A minibinder against ribosomal protein uL10

The target was large ribosomal subunit protein uL10 from an unclassified Candidatus Dependentiae bacterium, possibly a single domain of it. All structures and binding effects here were computed, not measured.

Target: MNRQDKELLVGSLTERLSKSQAVFLVQVQGLTVAQLQSLRRGVSQRGGQVEVAKNTLLARASQGIAGVEGLTPYYTQQIAVVFANSDVPGVARVIYDASKEIEKLSVTIGCFEGQVIGSDEMVFLATLPPREVLLAQVCGGLMAPVTATVSIMHQMIARLLSVLQQASEKEL

Starting binder: SPDARKLKILFLVILRYLKEEYSGDPKIKKKIEKAIEELQNVPDDEISAEEMLRIFIRLVIKVFN

Predicted structure:
């Protein structure tokens, strides 16, 4: 790759890193071509993108981007960067499911809406109810009077989070 | 708290979904964008899950009022 091609790639990566809703770092060292293409396909079906690039180019592209700079220490070994734009939980779910099937594939860290997200938060994202379920709970609350809307939303969200927390605790 | 942090992430997901649903309404879309910015700045390590939930409910009410 010549100097002009590297500069164009760095510029493209910088733009995607700054504009994406979420960015996930996935260790892909030792994956077969078929396994990597399966990951690319699953991520693409959720509106995301997978980019495998040299760590030095990723480090250059990440400079000056809030939240994304926190990922720089994790550019080690062979990584793929997964960009998610509209279906962040869906992309997280694809990566999580792939990591369960492929021993050499693991998620190290991510960034969502300026928040650095560790493995626990990645699992949480991957296990969220579907978009339609979450929106139905919020929209159902908005059809009631204001005080009832606030109470219903509070109870639904708190109950859902409590169930997810109890499931995680019982796995210990 | 760790629970407040998970709730913040969930609420940001919900607000992004709402932003997409209301992309055709510039007034509501702008209010959702403001709510996202406010939520991003809430210190999740200094508050409880209940406080984070109350903040989110107040933000949603502001968007639709």

The 65-residue binder had three helices. Helix 1 laid I9, L10, V13 and Y17 across a largely nonpolar target surface including F112, F124, L128 and L135, while R5, R16, E20 and E21 formed salt bridges. Helix 2 reached the target's E113 through Q40, and helix 3 lay along the target from L142 to I157.

Candidate 1. Changing Q to R at position 40, in helix 2, was predicted to favor binding. Glutamine had hydrogen-bonded to the target's E113; arginine lay against it and formed a salt bridge. That pairing may have outweighed the loss of binder hydrogen bonds to the target's Q115 and Q165. This became the parent sequence.

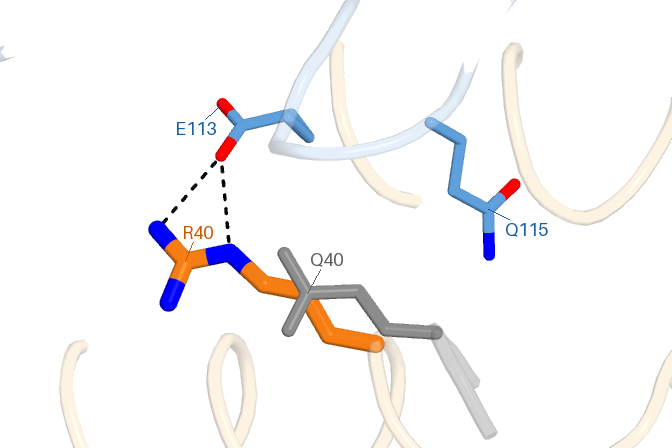
Q to R at position 40 near the target's E113 and Q115, with the old side chain gray, the new one orange and target residues blue. Dashes in these pictures mark polar contacts in a single prediction; the text goes by what most predictions agree on, which may be fewer bonds.

Candidate 2. Given L to F at position 10, in helix 1, the binder was expected to bind far worse. Phenylalanine kept leucine's contacts with the target's F124, L128 and L134 but lost L160. The rigid ring probably fitted this nonpolar site poorly, and it was dropped.

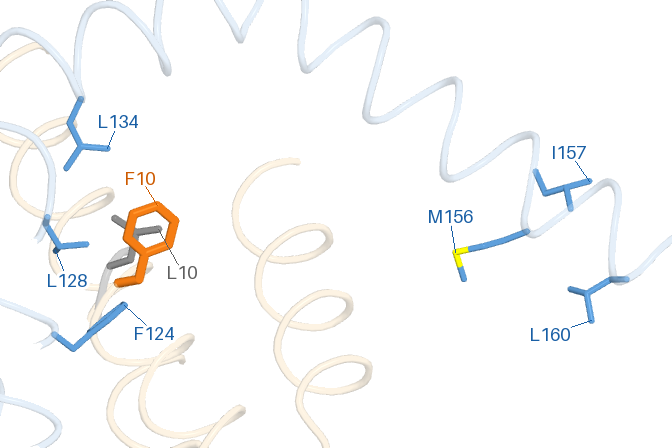
L to F at position 10, among the target's F124, L128, L134 and L160.

Candidate 3. The change was L to T at position 7, in helix 1, and predicted binding held. Leucine had rested on the target's I157, which the shorter threonine only grazed, so that contact seemed to matter little. The parent sequence stayed.

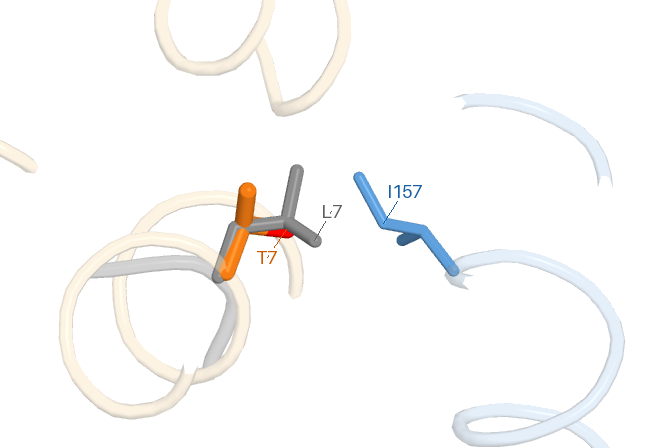
L to T at position 7, beside the target's I157.

Candidate 4. With L to K at position 7, K to L at 8, V to L at 13 and I to V at 57, the model gave an equivalent binder. K7 shifted from the target's I157 to L161, L8 stayed on Q115, and L13 lost L128. In helix 3, V57 added the target's V150 and H154. Gains and losses may have canceled, and none of the changes was kept.

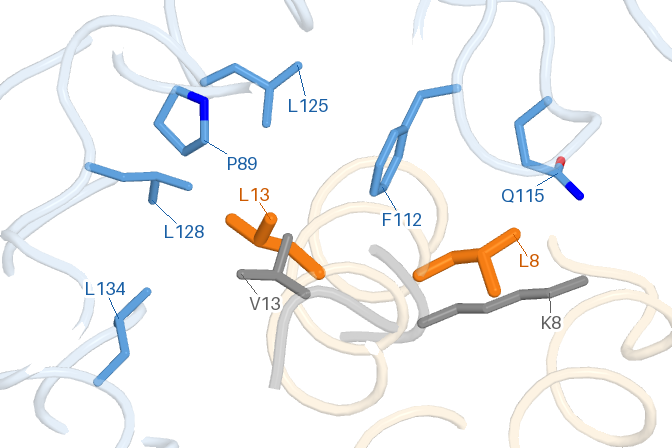
V to L at position 13 and K to L at 8, near the target's P89, F112, Q115 and L128.

Candidate 5. Changing K to V at position 6, L to V at 10, L to W at 12 and R to K at 16 strongly disfavored predicted binding. No reliable placement of the binder emerged. These helix 1 positions had supplied salt bridges to the target's D120 and E113 and nonpolar contacts around F112 and F124. No single change could be blamed, and the set was discarded.

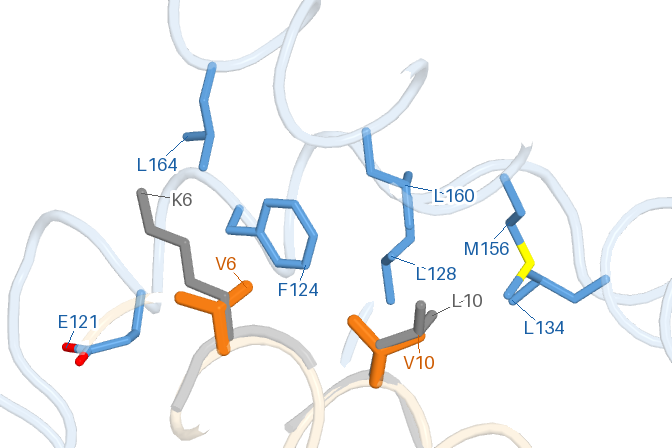
L to V at position 10 and K to V at 6, near the target's F124, L128 and L134.

Candidate 6. Given I to M at position 9, in helix 1, the binder was expected to bind better. Methionine kept isoleucine's contacts with the target's F112, E121, F124 and L125 and also reached I117. Its longer, unbranched chain probably filled the site more fully. This became the parent sequence.

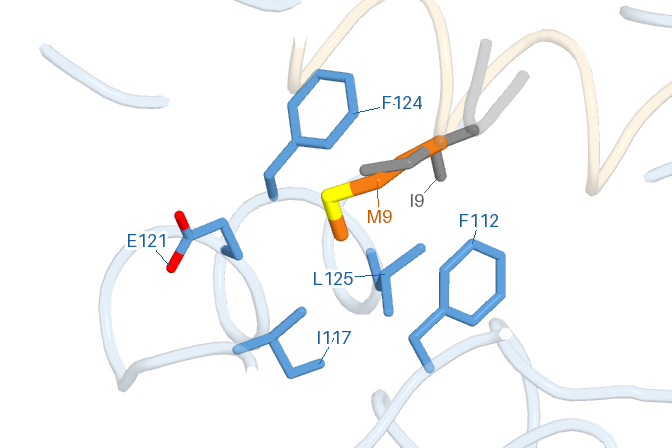
I to M at position 9, among the target's F112, I117, E121, F124 and L125.

Candidate 7. The changes were P to R at position 2, K to L at 6, L to A at 7 and L to T at 53, and predicted binding improved. Proline had made no steady contact, whereas R2 took over the salt bridge to the target's D120 from K6. L6 lay against the target's F124 and L161, A7 moved from L161 to I157, and T53 in helix 3 traded H154 and I157 for V150 and M153. The gain belonged to the set, which was carried forward whole.

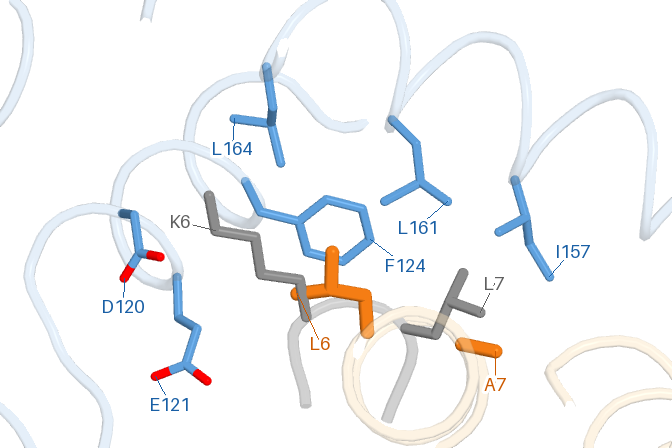
K to L at position 6 and L to A at 7, near the target's D120, F124, I157 and L161.

Candidate 8. With R to Y at position 5, M to H at 9, Y to W at 17 and R to F at 54, the model gave a far inferior binder whose position was uncertain. The changes removed R5's salt bridge to the target's E121, put a polar ring in M9's largely nonpolar site, and added bulk where Y17 met P89 and R54 met V150. Any of these could have contributed, and none was kept.

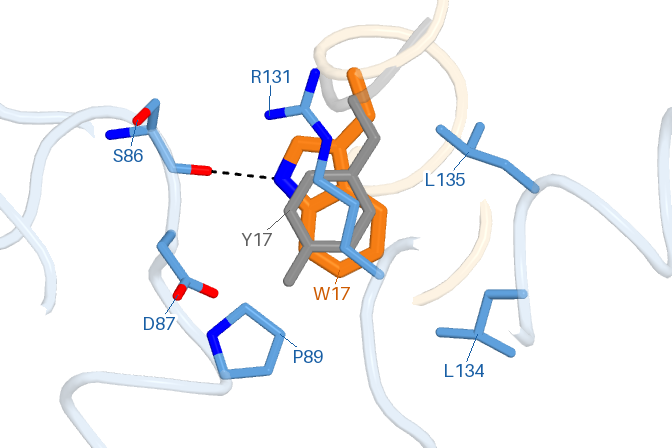
Y to W at position 17, near the target's P89, R131, L134 and L135.

Candidate 9. Changing Y to R at position 17, in helix 1, strongly disfavored predicted binding. Tyrosine had lain against the target's P89, R131, L134 and L135. Arginine gained a salt bridge to D87 but gave up the nonpolar neighbors and brought positive charge close to R131. Lost packing and repulsion probably outweighed the new bridge, and the parent sequence stayed.

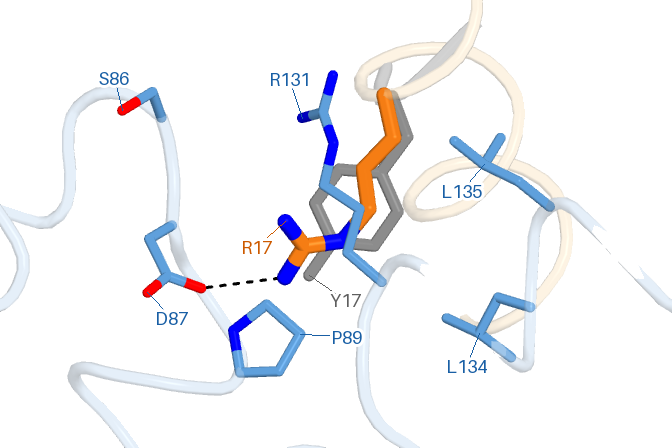
Y to R at position 17, near the target's D87, P89, R131 and L135.

Candidate 10. Given A to V at position 7, M to H at 9, F to M at 11 and E to Y at 21, the binder was expected to bind worse. V7 stayed on the target's I157, but M11 only brushed it. H9 hydrogen-bonded to the target's E121 while losing I117 and L125, and Y21 gave up the salt bridge to R131. Thinner contact along helix 1 was a plausible cause, and the set was dropped.

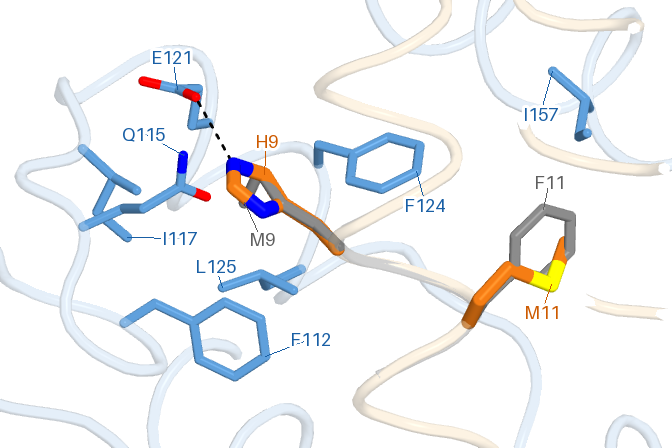
M to H at position 9 and F to M at 11, near the target's I117, E121, L125 and I157.

Candidate 11. The change was A to S at position 49, in helix 3, and predicted binding held. Alanine had hardly reached the target's H154, and serine hydrogen-bonded to it. Such a bond may merely have replaced one to water. It was not adopted.

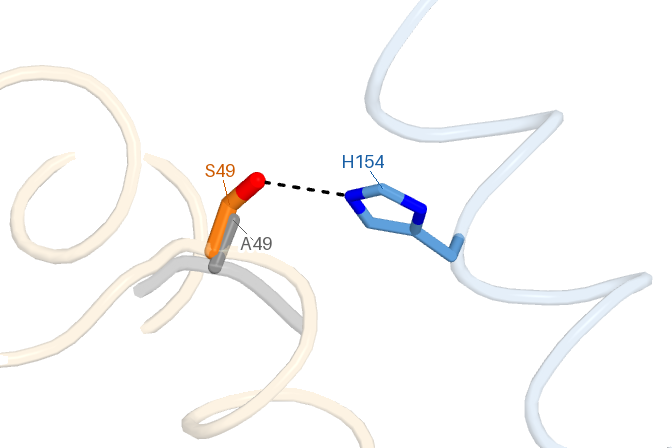
A to S at position 49, beside the target's H154.

Candidate 12. With I to F at position 61, late in helix 3, the model gave an equivalent binder. The ring turned glancing contacts with the target's L142 and V146 into fuller ones, while binder R5 lost some contact with E121. Extra bulk here brought no evident benefit and was not kept.

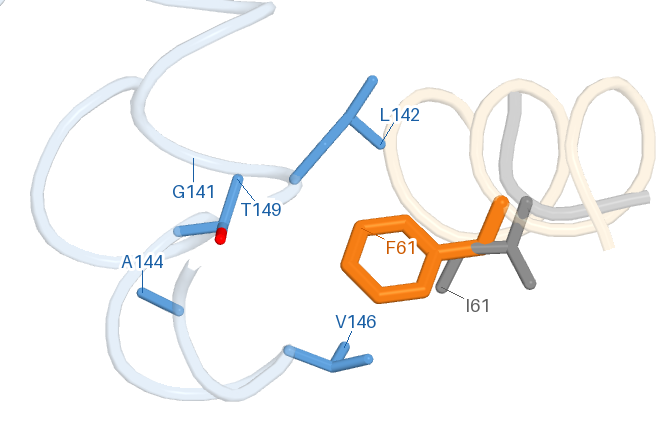
I to F at position 61, near the target's L142 and V146.

Candidate 13. Changing E to D at position 21, in helix 1, had a neutral influence on predicted binding. The shorter acid lost the target's L135 but kept the salt bridge to R131, suggesting that charge mattered more than reach. The parent sequence stayed.

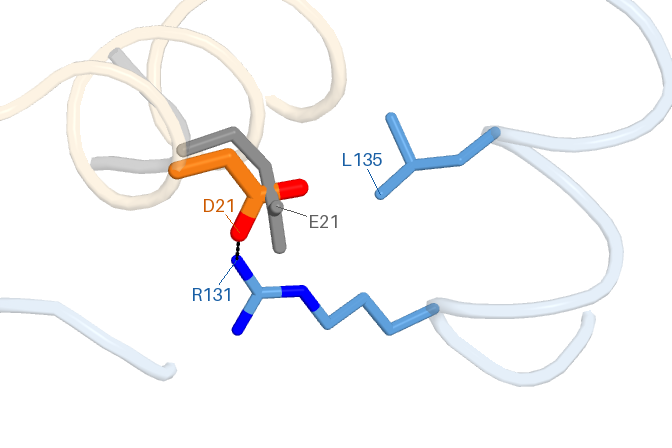
E to D at position 21, near the target's R131 and L135.

Candidate 14. Given L to K at position 6, the binder was expected to bind no differently. Lysine's long stem preserved the contacts with the target's F124 and L161, and its tip bridged to D120. This reversal suggested that L6 had not by itself driven candidate 7's gain. Leucine was retained.

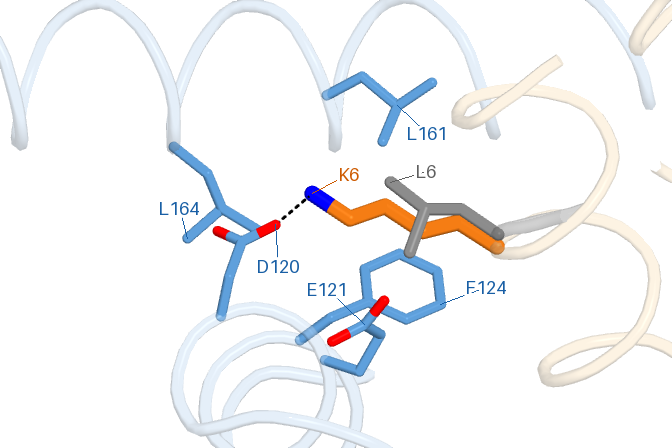
L to K at position 6, near the target's D120, F124 and L161.

Candidate 15. The change was I to R at position 14, in helix 1, and predicted binding worsened. Isoleucine had sat against the target's L134 and V138; arginine hydrogen-bonded to Q137 but lost L134. Binder residues 6, 7 and 11 also lost contact with the target's L161 or I157, suggesting that the long, charged side chain displaced the helix. It was dropped.

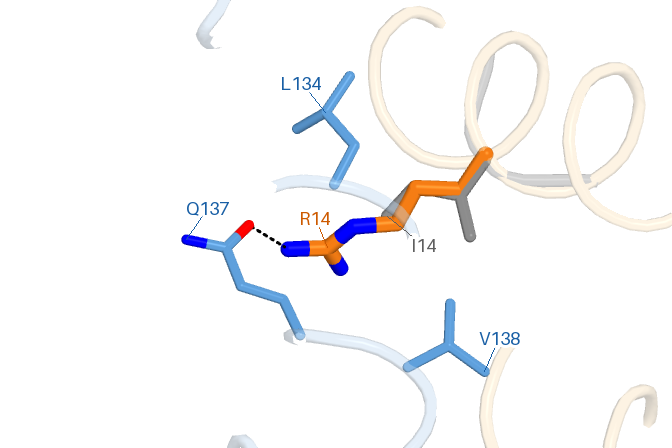
I to R at position 14, near the target's L134, Q137 and V138, with the old binder laid onto the new pose.

Candidate 16. With R to H at position 40, the model gave an equivalent binder. Histidine lost the salt bridge but still lay against the target's E113 and hydrogen-bonded to it. Since glutamine had offered only hydrogen bonds, close packing may have mattered more than charge. Arginine was retained.

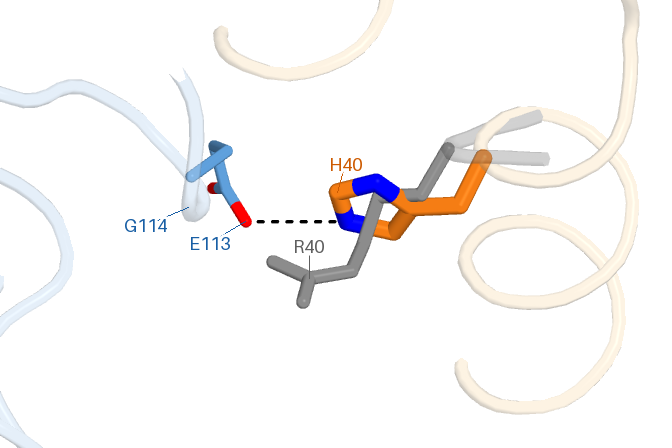
R to H at position 40, beside the target's E113 and G114.

Candidate 17. Changing L to M at position 10 had a neutral influence on predicted binding. Methionine kept the target's F124 and L128 and exchanged L134 and I157 for M156. A flexible chain could apparently adapt where phenylalanine could not. The parent sequence stayed.

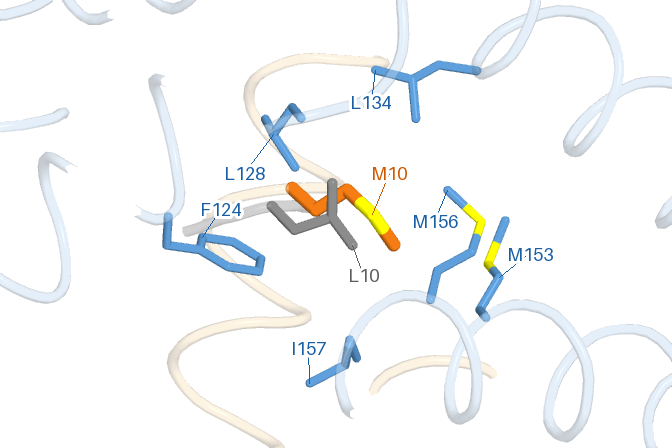
L to M at position 10, among the target's F124, L128, L134 and M156.

Candidate 18. Given L to F at position 6, V to I at 13, D to Y at 44 and R to N at 54, the binder was expected to bind no differently. F6 spread onto the target's D120, E121 and L164, and I13 added V88 and L125, but binder M9 lost I117. Y44, in a loop, still only skimmed the target's Q115, and N54 stayed on V150. The broader contact brought no net gain, and the set was not kept.

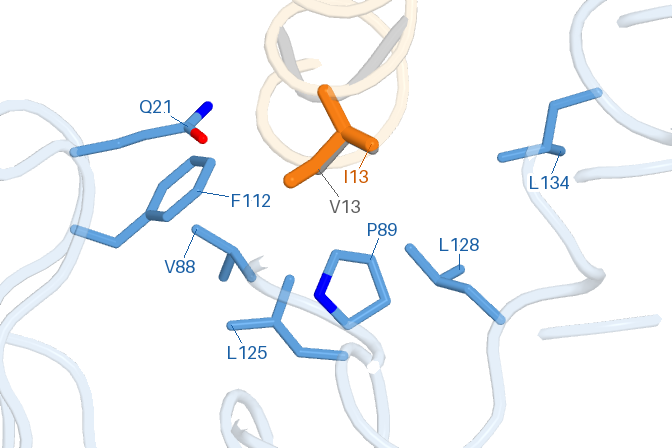
V to I at position 13, among the target's V88, P89, F112, L125 and L128.

The best design was candidate 7, which carried R2, L6, A7, M9, R40 and T53. It had a confidently modelled interface and was predicted to bind far better than the starting binder.

Final binder: SRDARLAKMLFLVILRYLKEEYSGDPKIKKKIEKAIEELRNVPDDEISAEEMTRIFIRLVIKVFN

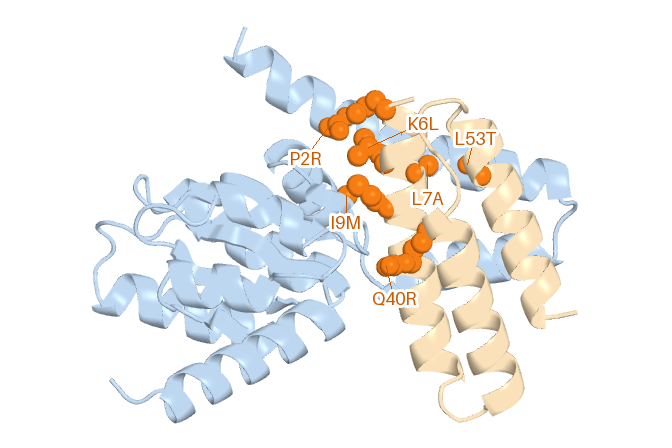
The final complex, with the target pale blue, the binder pale orange and side chains that differ from the start as orange spheres.

The predictions favored an interface carried by the nonpolar face of binder helix 1. They preferred methionine to isoleucine at position 9, reaching the target's I117, and leucine or methionine at 10, against F124 and L128. They also favored keeping isoleucine at 14 and tyrosine at 17, around the target's L134. Phenylalanine at 10 and arginine at 14 or 17 were the clearest things to avoid; histidine at 9 was suspect, though never tried alone.

Around that core, the predictions favored arginine or histidine at binder position 40 against the target's E113, and accepted either acid at 21 opposite R131. The best design also paired binder R2, R5 and R16 with the target's D120, E121 and E113. Binder positions 6, 7, 49 and 61 tolerated substitution, but added contacts at 6, 49 or 61 brought no predicted gain. A new polar bond at the cost of core packing was consistently disfavored.